# Designing a nanobody against RecX

The target was the regulatory protein RecX from Roseburia.

Target sequence: MLNVNEGHNKELMEQCQALKEYAIYVARVRKYTSEMNLNDAVARAIDECIKEGILVEFLRKNRSEVKMVSILEYDKEWEEKKLRKAEYEAGKNDVIRNMYRLGYSKEKIAEAVDKTIEEVEKVCKE

Starting nanobody, numbered sequentially along the chain: QVQLQESGGGLVQAGGSLRLSCAASGRIPSNGLMGWFRKAPGKEREFVAAIILRRGVTYYADSVKGRFAFSRDNAKNTVYLQMNSLKPEDTAVYYCVALPLERDYYGREIPVFYWGQGTQVTVSS

Predicted starting complex, target first:
Amino acid sequence: MLNVNEGHNKELMEQCQALKEYAIYVARVRKYTSEMNLNDAVARAIDECIKEGILVEFLRKNRSEVKMVSILEYDKEWEEKKLRKAEYEAGKNDVIRNMYRLGYSKEKIAEAVDKTIEEVEKVCKE
Amino acid sequence: QVQLQESGGGLVQAGGSLRLSCAASGRIPSNGLMGWFRKAPGKEREFVAAIILRRGVTYYADSVKGRFAFSRDNAKNTVYLQMNSLKPEDTAVYYCVALPLERDYYGREIPVFYWGQGTQVTVSS
Repeated sequence: MLNVNEGHNKELMEQCQALKEYAIYVARVRKYTSEMNLNDAVARAIDECIKEGILVEFLRKNRSEVKMVSILEYDKEWEEKKLRKAEYEAGKNDVIRNMYRLGYSKEKIAEAVDKTIEEVEKVCKE
Repeated sequence: QVQLQESGGGLVQAGGSLRLSCAASGRIPSNGLMGWFRKAPGKEREFVAAIILRRGVTYYADSVKGRFAFSRDNAKNTVYLQMNSLKPEDTAVYYCVALPLERDYYGREIPVFYWGQGTQVTVSS
């Protein structure tokens, strides 16, 4: 919630900069979680952001709190990705079963859904 | 509101063990985490360990990994920190924290910190 008047234009610009810098930090953590465990990713992102002048005083004073929030945010994102992947795989299995019922060969089914013939056979037996 | 009460601190010789407990007075939603921080004299407050309540996944600071083990008892609404192979550098006040996601006025989920009062752990040479 913003208190916007002429006397507060400086504060609005500082809030926008802080949001921008926070976005940089979050993106950095996300980048490193693809390469290393979460502890290392967060530690590296904090250290790099401080060296780059991003959220410096905030990260130095609140390093541990930021880490704990980042762990929670990462876990939420990981769980959402896993759910979406499970839904995607379930949809592929429905396609496999429908193609099999329509008479397609297991070879063509495997090609269509980007899976091995063994994986297709496993779904068709269910 | 959540209130946290730590126990289990004390004086122990290097190489020894302690088990910290943190009992919560209210229901902590499963969509958050609980954790432990520590504050040593002359140092910044340091993250020690956290557990994601929904999945039971634990995270540890590198300085304690392999020596400390986080666990919980859902029936007692309590988390534990088993501290083994203690070193003098583990000397600190240990704080239990809870970080539930709570809904704000607009229905958005935001993290809210709840802190315990701390328990002293002293590891002598």

All structures and binding changes here are a computer model's predictions, not experimental observations.

## Trial 1: A50Q

The swap A50Q, in the nanobody's CDR2, was predicted to weaken binding. Alanine had only grazed the target's M68, and with glutamine the model could not place the binder reliably. A longer, polar side chain may have fitted poorly beside that greasy methionine.

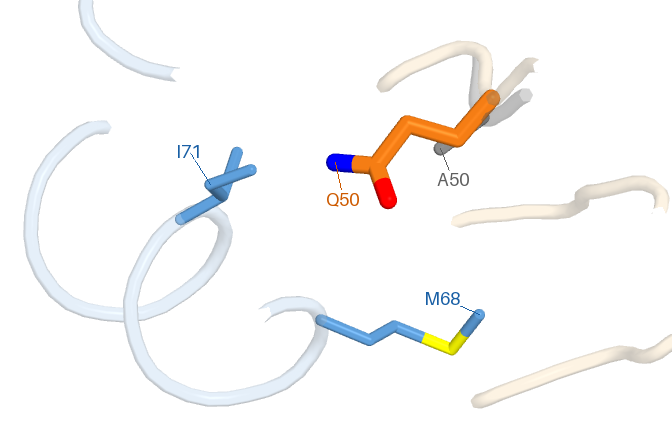
A50Q near target M68 and I71, with the old side chain gray, the new one orange and target residues blue. The close-ups each come from a single predicted structure, whose polar contacts are dashed; only those that persist from model to model count as bonds in the text.

## Trial 2: R55Y

R55Y, also in CDR2, scored far below the working design, still the starting sequence. Arginine had formed a salt bridge with target D75 and rested against W78. Tyrosine gave no dependable complex, perhaps because its ring could not replace the positive charge.

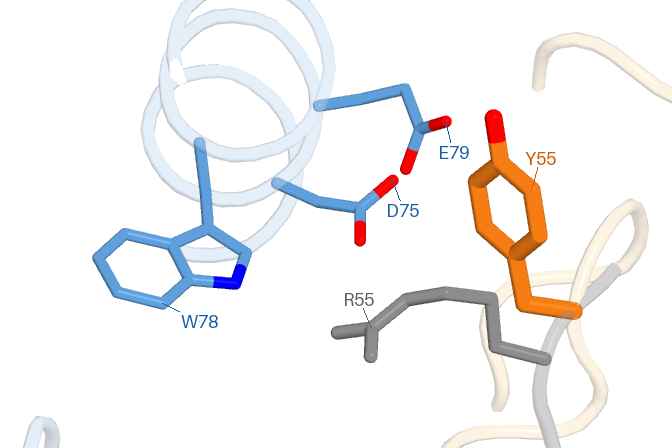
R55Y with target D75, W78 and E79.

## Trial 3: Y59T

With Y59T in CDR2, predicted affinity decreased sharply. The tyrosine had lain against the target's L38 and I71, and without it the binding position became uncertain. Threonine was probably too short to cover those two hydrophobic residues.

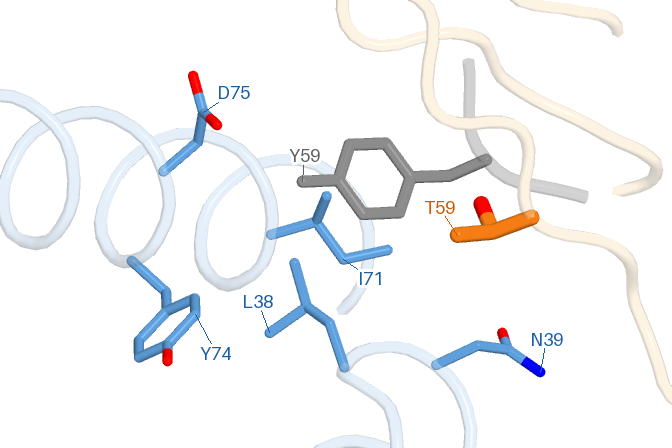
Y59T with target L38, N39, I71, Y74 and D75.

## Trial 4: I52W and Y59M

The CDR2 pair I52W and Y59M was strongly disfavored by the calculation. Isoleucine had touched target L72 and D75, while tyrosine had covered L38 and I71. No trustworthy arrangement emerged. Crowding by tryptophan or loss of the tyrosine could each have been responsible.

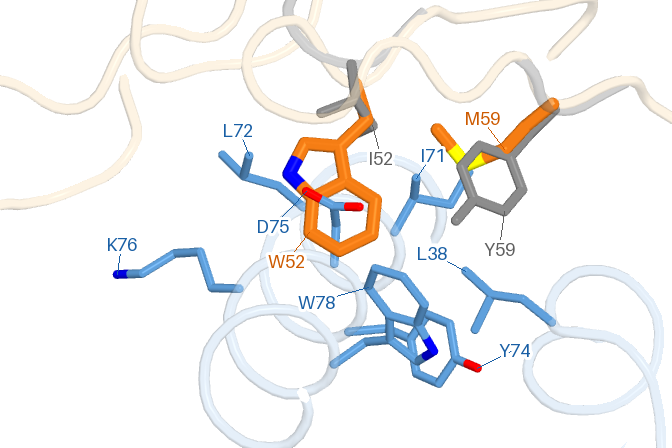
I52W and Y59M, laid onto the earlier design's pose, with target L38, I71, L72, D75 and their neighbors.

## Trial 5: R55W

R55W was predicted to weaken binding greatly. As with tyrosine, the model could not settle on a complex. Tryptophan might in principle have stacked against target W78, but it had no charge to offer D75, suggesting again that a ring was no substitute for arginine.

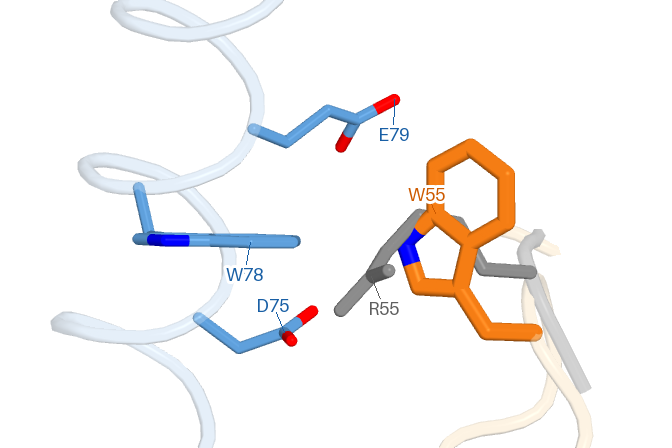
R55W with target D75, W78 and E79.

## Trial 6: N31W, R55W and Y59F

Combining N31W in CDR1 with R55W and Y59F scored far below the working design. The binder's N31 had only brushed target L72, and the variant had no reliable placement. Since R55W had done as much alone, we learned little about the other two swaps.

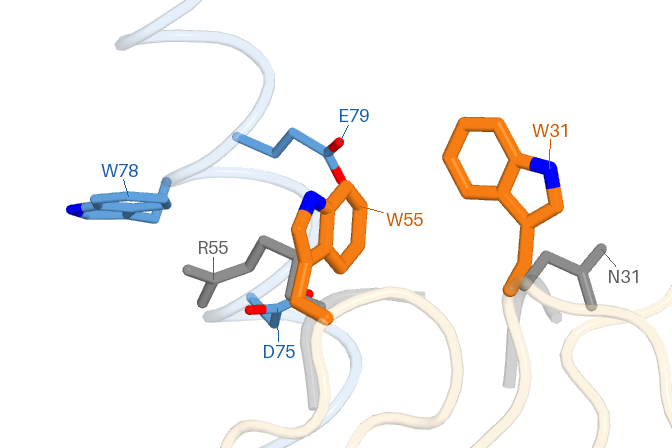
R55W and N31W, laid onto the earlier design's pose, with target D75, W78 and E79.

## Trial 7: R54S, L99I and Y106D

R54S in CDR2, together with L99I and Y106D in CDR3, was disfavored by the calculation. Serine gave up a salt bridge to target E79 and only skimmed D75, although the binder's R55 took up E79 instead. Leucine had reached target M68, V69 and L72, whereas isoleucine, branching nearer the backbone, kept only M68. Position 106 made no lasting contact either way. The thinner hydrophobic coverage was a plausible cause, but was not isolated.

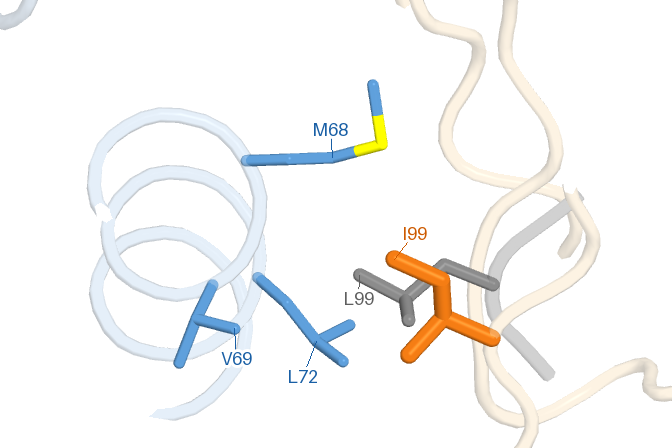
L99I with target M68, V69 and L72.

## Trial 8: G35D, I52V and Y59N

Predicted affinity decreased steeply with G35D in CDR1 plus I52V and Y59N, and no convincing complex was found. Glycine had sat at the edge of target M68, so aspartate may have pushed a charge against a nonpolar surface. The other swaps shortened side chains that had met target L72 and D75, and L38 and I71, respectively. Their effects could not be separated.

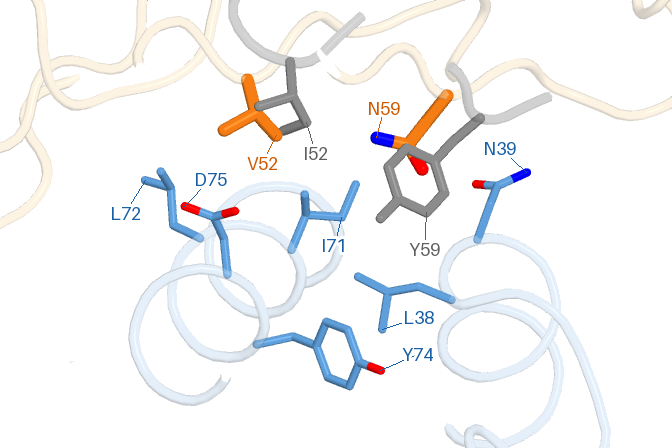
Y59N and I52V with target L38, N39, I71, L72, Y74 and D75.

## Trial 9: V57K and Y106G

V57K in CDR2 and Y106G in CDR3 together were predicted to strengthen binding, and the variant became the working design. Neither position touched the target consistently, before or after, so the contacts did not explain the gain.

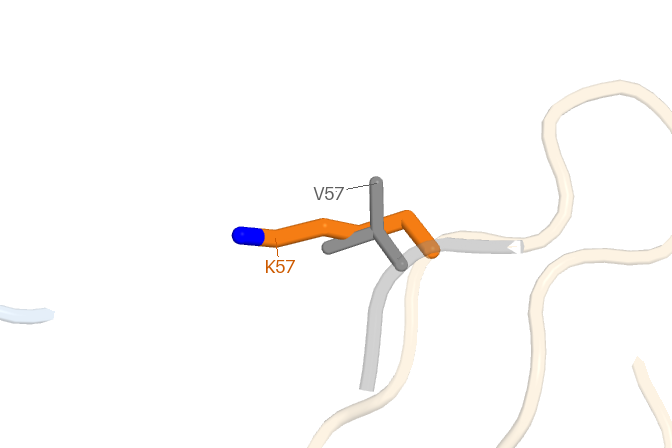
V57K, with no target residue close enough to be drawn.

## Trial 10: L33V, Y59Q and F113Y

L33V in CDR1, Y59Q, and F113Y in CDR3 scored below the new working design. Valine kept target M68 and L72, but glutamine held only I71, losing L38. Y113 retained target E65 and V69, added M68, and hydrogen-bonded to the E65 backbone.

Elsewhere, the binder's I52 gained target I71, while its P111 left V69 and its E109 lost a salt bridge to K76. These losses may have outweighed the new contacts.

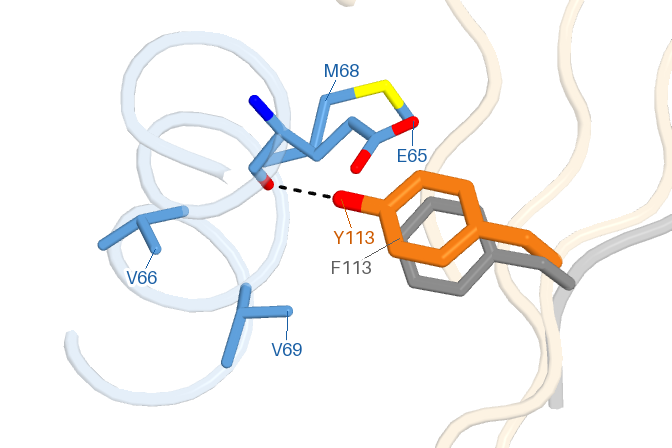
F113Y with target E65, V66, M68 and V69.

## Trial 11: I52L and F113M

The calculation disfavored I52L with F113M. Leucine preserved the contacts with target L72 and D75, but methionine kept only E65, letting go of V69. The binder's Y59 also lost target L38, and its framework residues Y60 and D62 lost hydrogen bonds to N39. Two modest swaps seemed to have loosened a wider area.

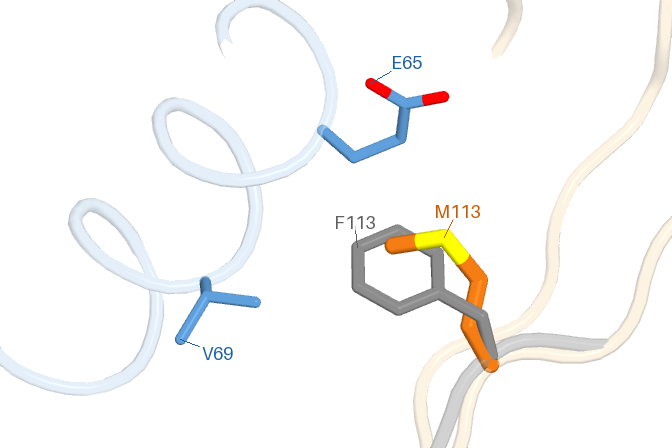
F113M with target E65 and V69, the old binder laid onto the new pose.

## Trial 12: Y59S, L99R and F113V

Y59S, L99R and F113V together were predicted to weaken binding severely, and the binder could not be positioned with confidence. The original side chains had covered target L38, I71, M68, V69 and L72. Shrinking two rings and bringing a charge into that greasy patch could all have contributed.

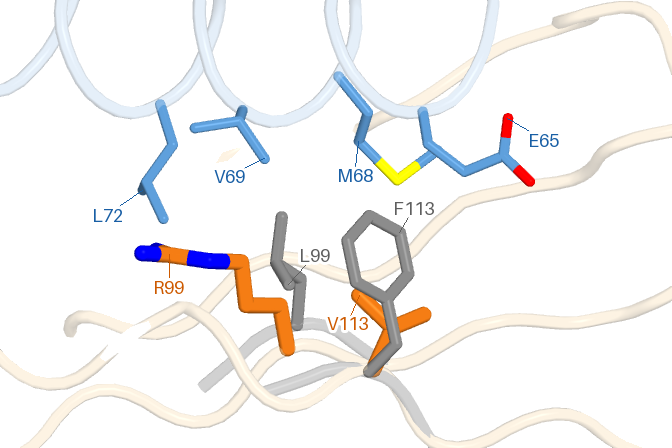
L99R and F113V, laid onto the earlier design's pose, with target E65, M68, V69 and L72.

## Trial 13: I52V

With I52V alone, predicted affinity increased, and the swap joined the working design. Valine kept target D75 but released L72. The binder's L33 gained I71 and its F113 gained M68, while framework F47 lost M68. Perhaps the smaller residue let its neighbors settle better. In hindsight, trial 8's result more likely came from G35D or Y59N.

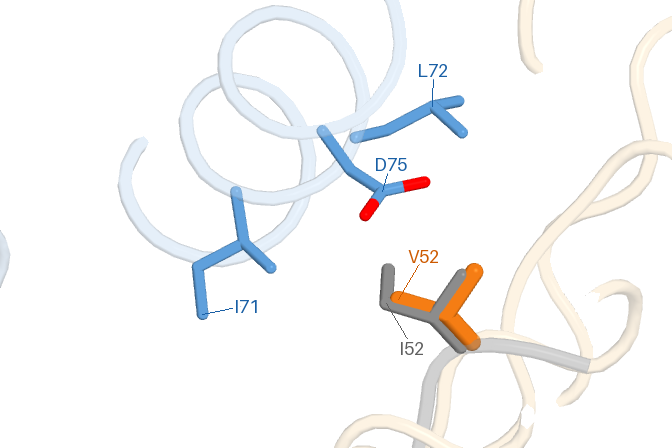
I52V with target I71, L72 and D75.

## Trial 14: G32L, R54N and V97Y

G32L in CDR1, R54N, and V97Y in CDR3 scored far below the working design. Positions 32 and 54 lost what were by then only faint contacts with target L72 and E79, and Y97 met M68 just as valine had. Such small changes did not explain so large a drop, though crowding by the bulkier residues was possible.

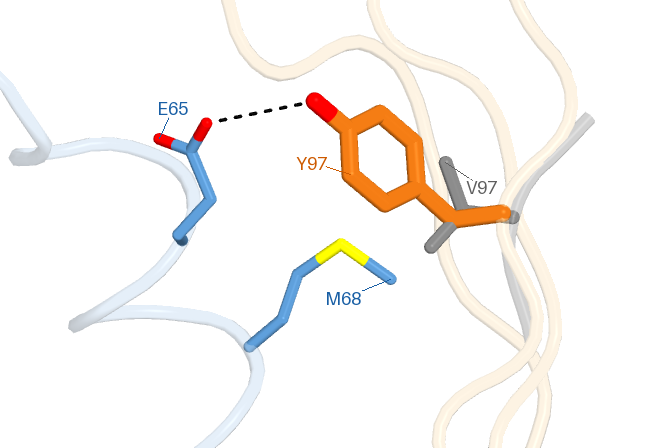
V97Y with target E65 and M68, the old binder laid onto the new pose.

## Trial 15: N31D, G32S and V52S

N31D, G32S and V52S were favored by the calculation, and all three entered the working design. D31 still just brushed target L72, while S32 had no persistent contact. Where valine had simply leaned on target D75, serine hydrogen-bonded to it.

The binder's Y59 also gained a hydrogen bond to D75 and contact with Y74, although F47 lost its packing against S64. Giving the aspartate polar partners was a likely benefit, but serine was never tested alone.

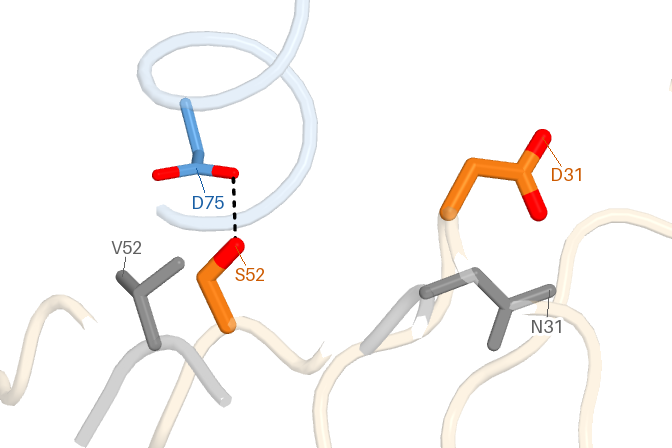
V52S and N31D with target D75.

## Trial 16: R55K

R55K was predicted to weaken binding and was not kept. Lysine stayed against target W78, but its salt bridge went to E79 instead of D75. Charge alone apparently was not enough: arginine's broad, flat tip seemed better suited to engaging D75 beside W78.

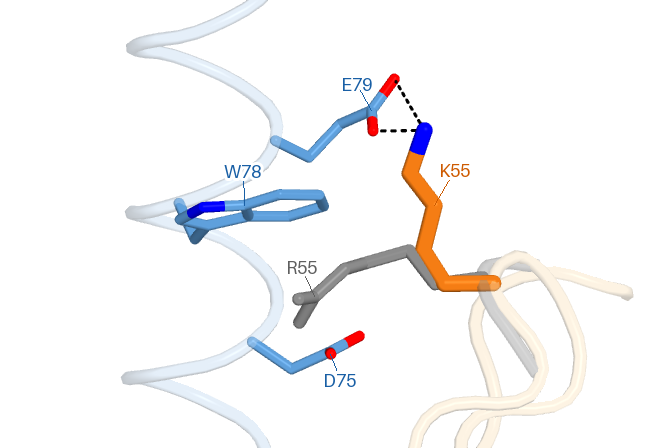
R55K with target D75, W78 and E79.

## What the predictions favored

The best design came from trial 15 and carried N31D, G32S, I52S, V57K and Y106G. It scored far above the start, with a moderately confident predicted interface.

Final sequence: QVQLQESGGGLVQAGGSLRLSCAASGRIPSDSLMGWFRKAPGKEREFVAAISLRRGKTYYADSVKGRFAFSRDNAKNTVYLQMNSLKPEDTAVYYCVALPLERDYGGREIPVFYWGQGTQVTVSS

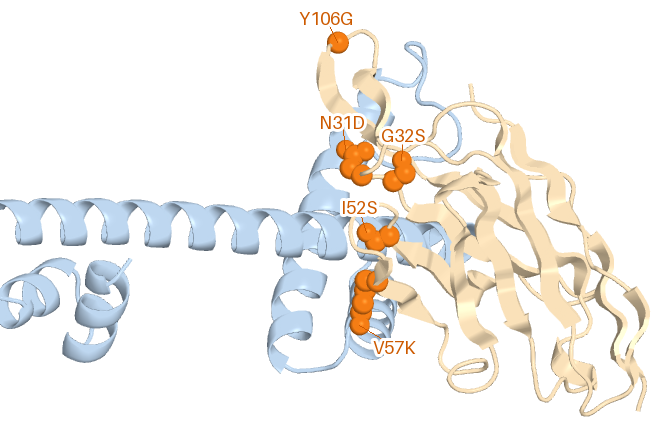
The final complex, with the target pale blue, the binder pale orange and side chains that differ from the start as orange spheres.

The predictions favored hydrophobic coverage of the target's helical M68, V69, I71 and L72, supplied by the binder's L33, F37, F47, V97, L99, L101, P111 and F113. Framework residues added polar anchors, with R45 pairing with target E65, and Y60 and D62 bonding to N39.

Around target D75, they favored arginine at binder position 55, a small residue at 52, and tyrosine at 59, which also covered target L38 and I71. Every variant that replaced R55 or Y59 scored lower, although only threonine was tested alone at 59.

The calculations argued against rings at 55 and glutamine at 50. Less certainly, because these swaps came in groups, they discouraged bulk at 52 and 97, smaller side chains at 113, and charges at 35 and 99, beside the target's hydrophobic patch.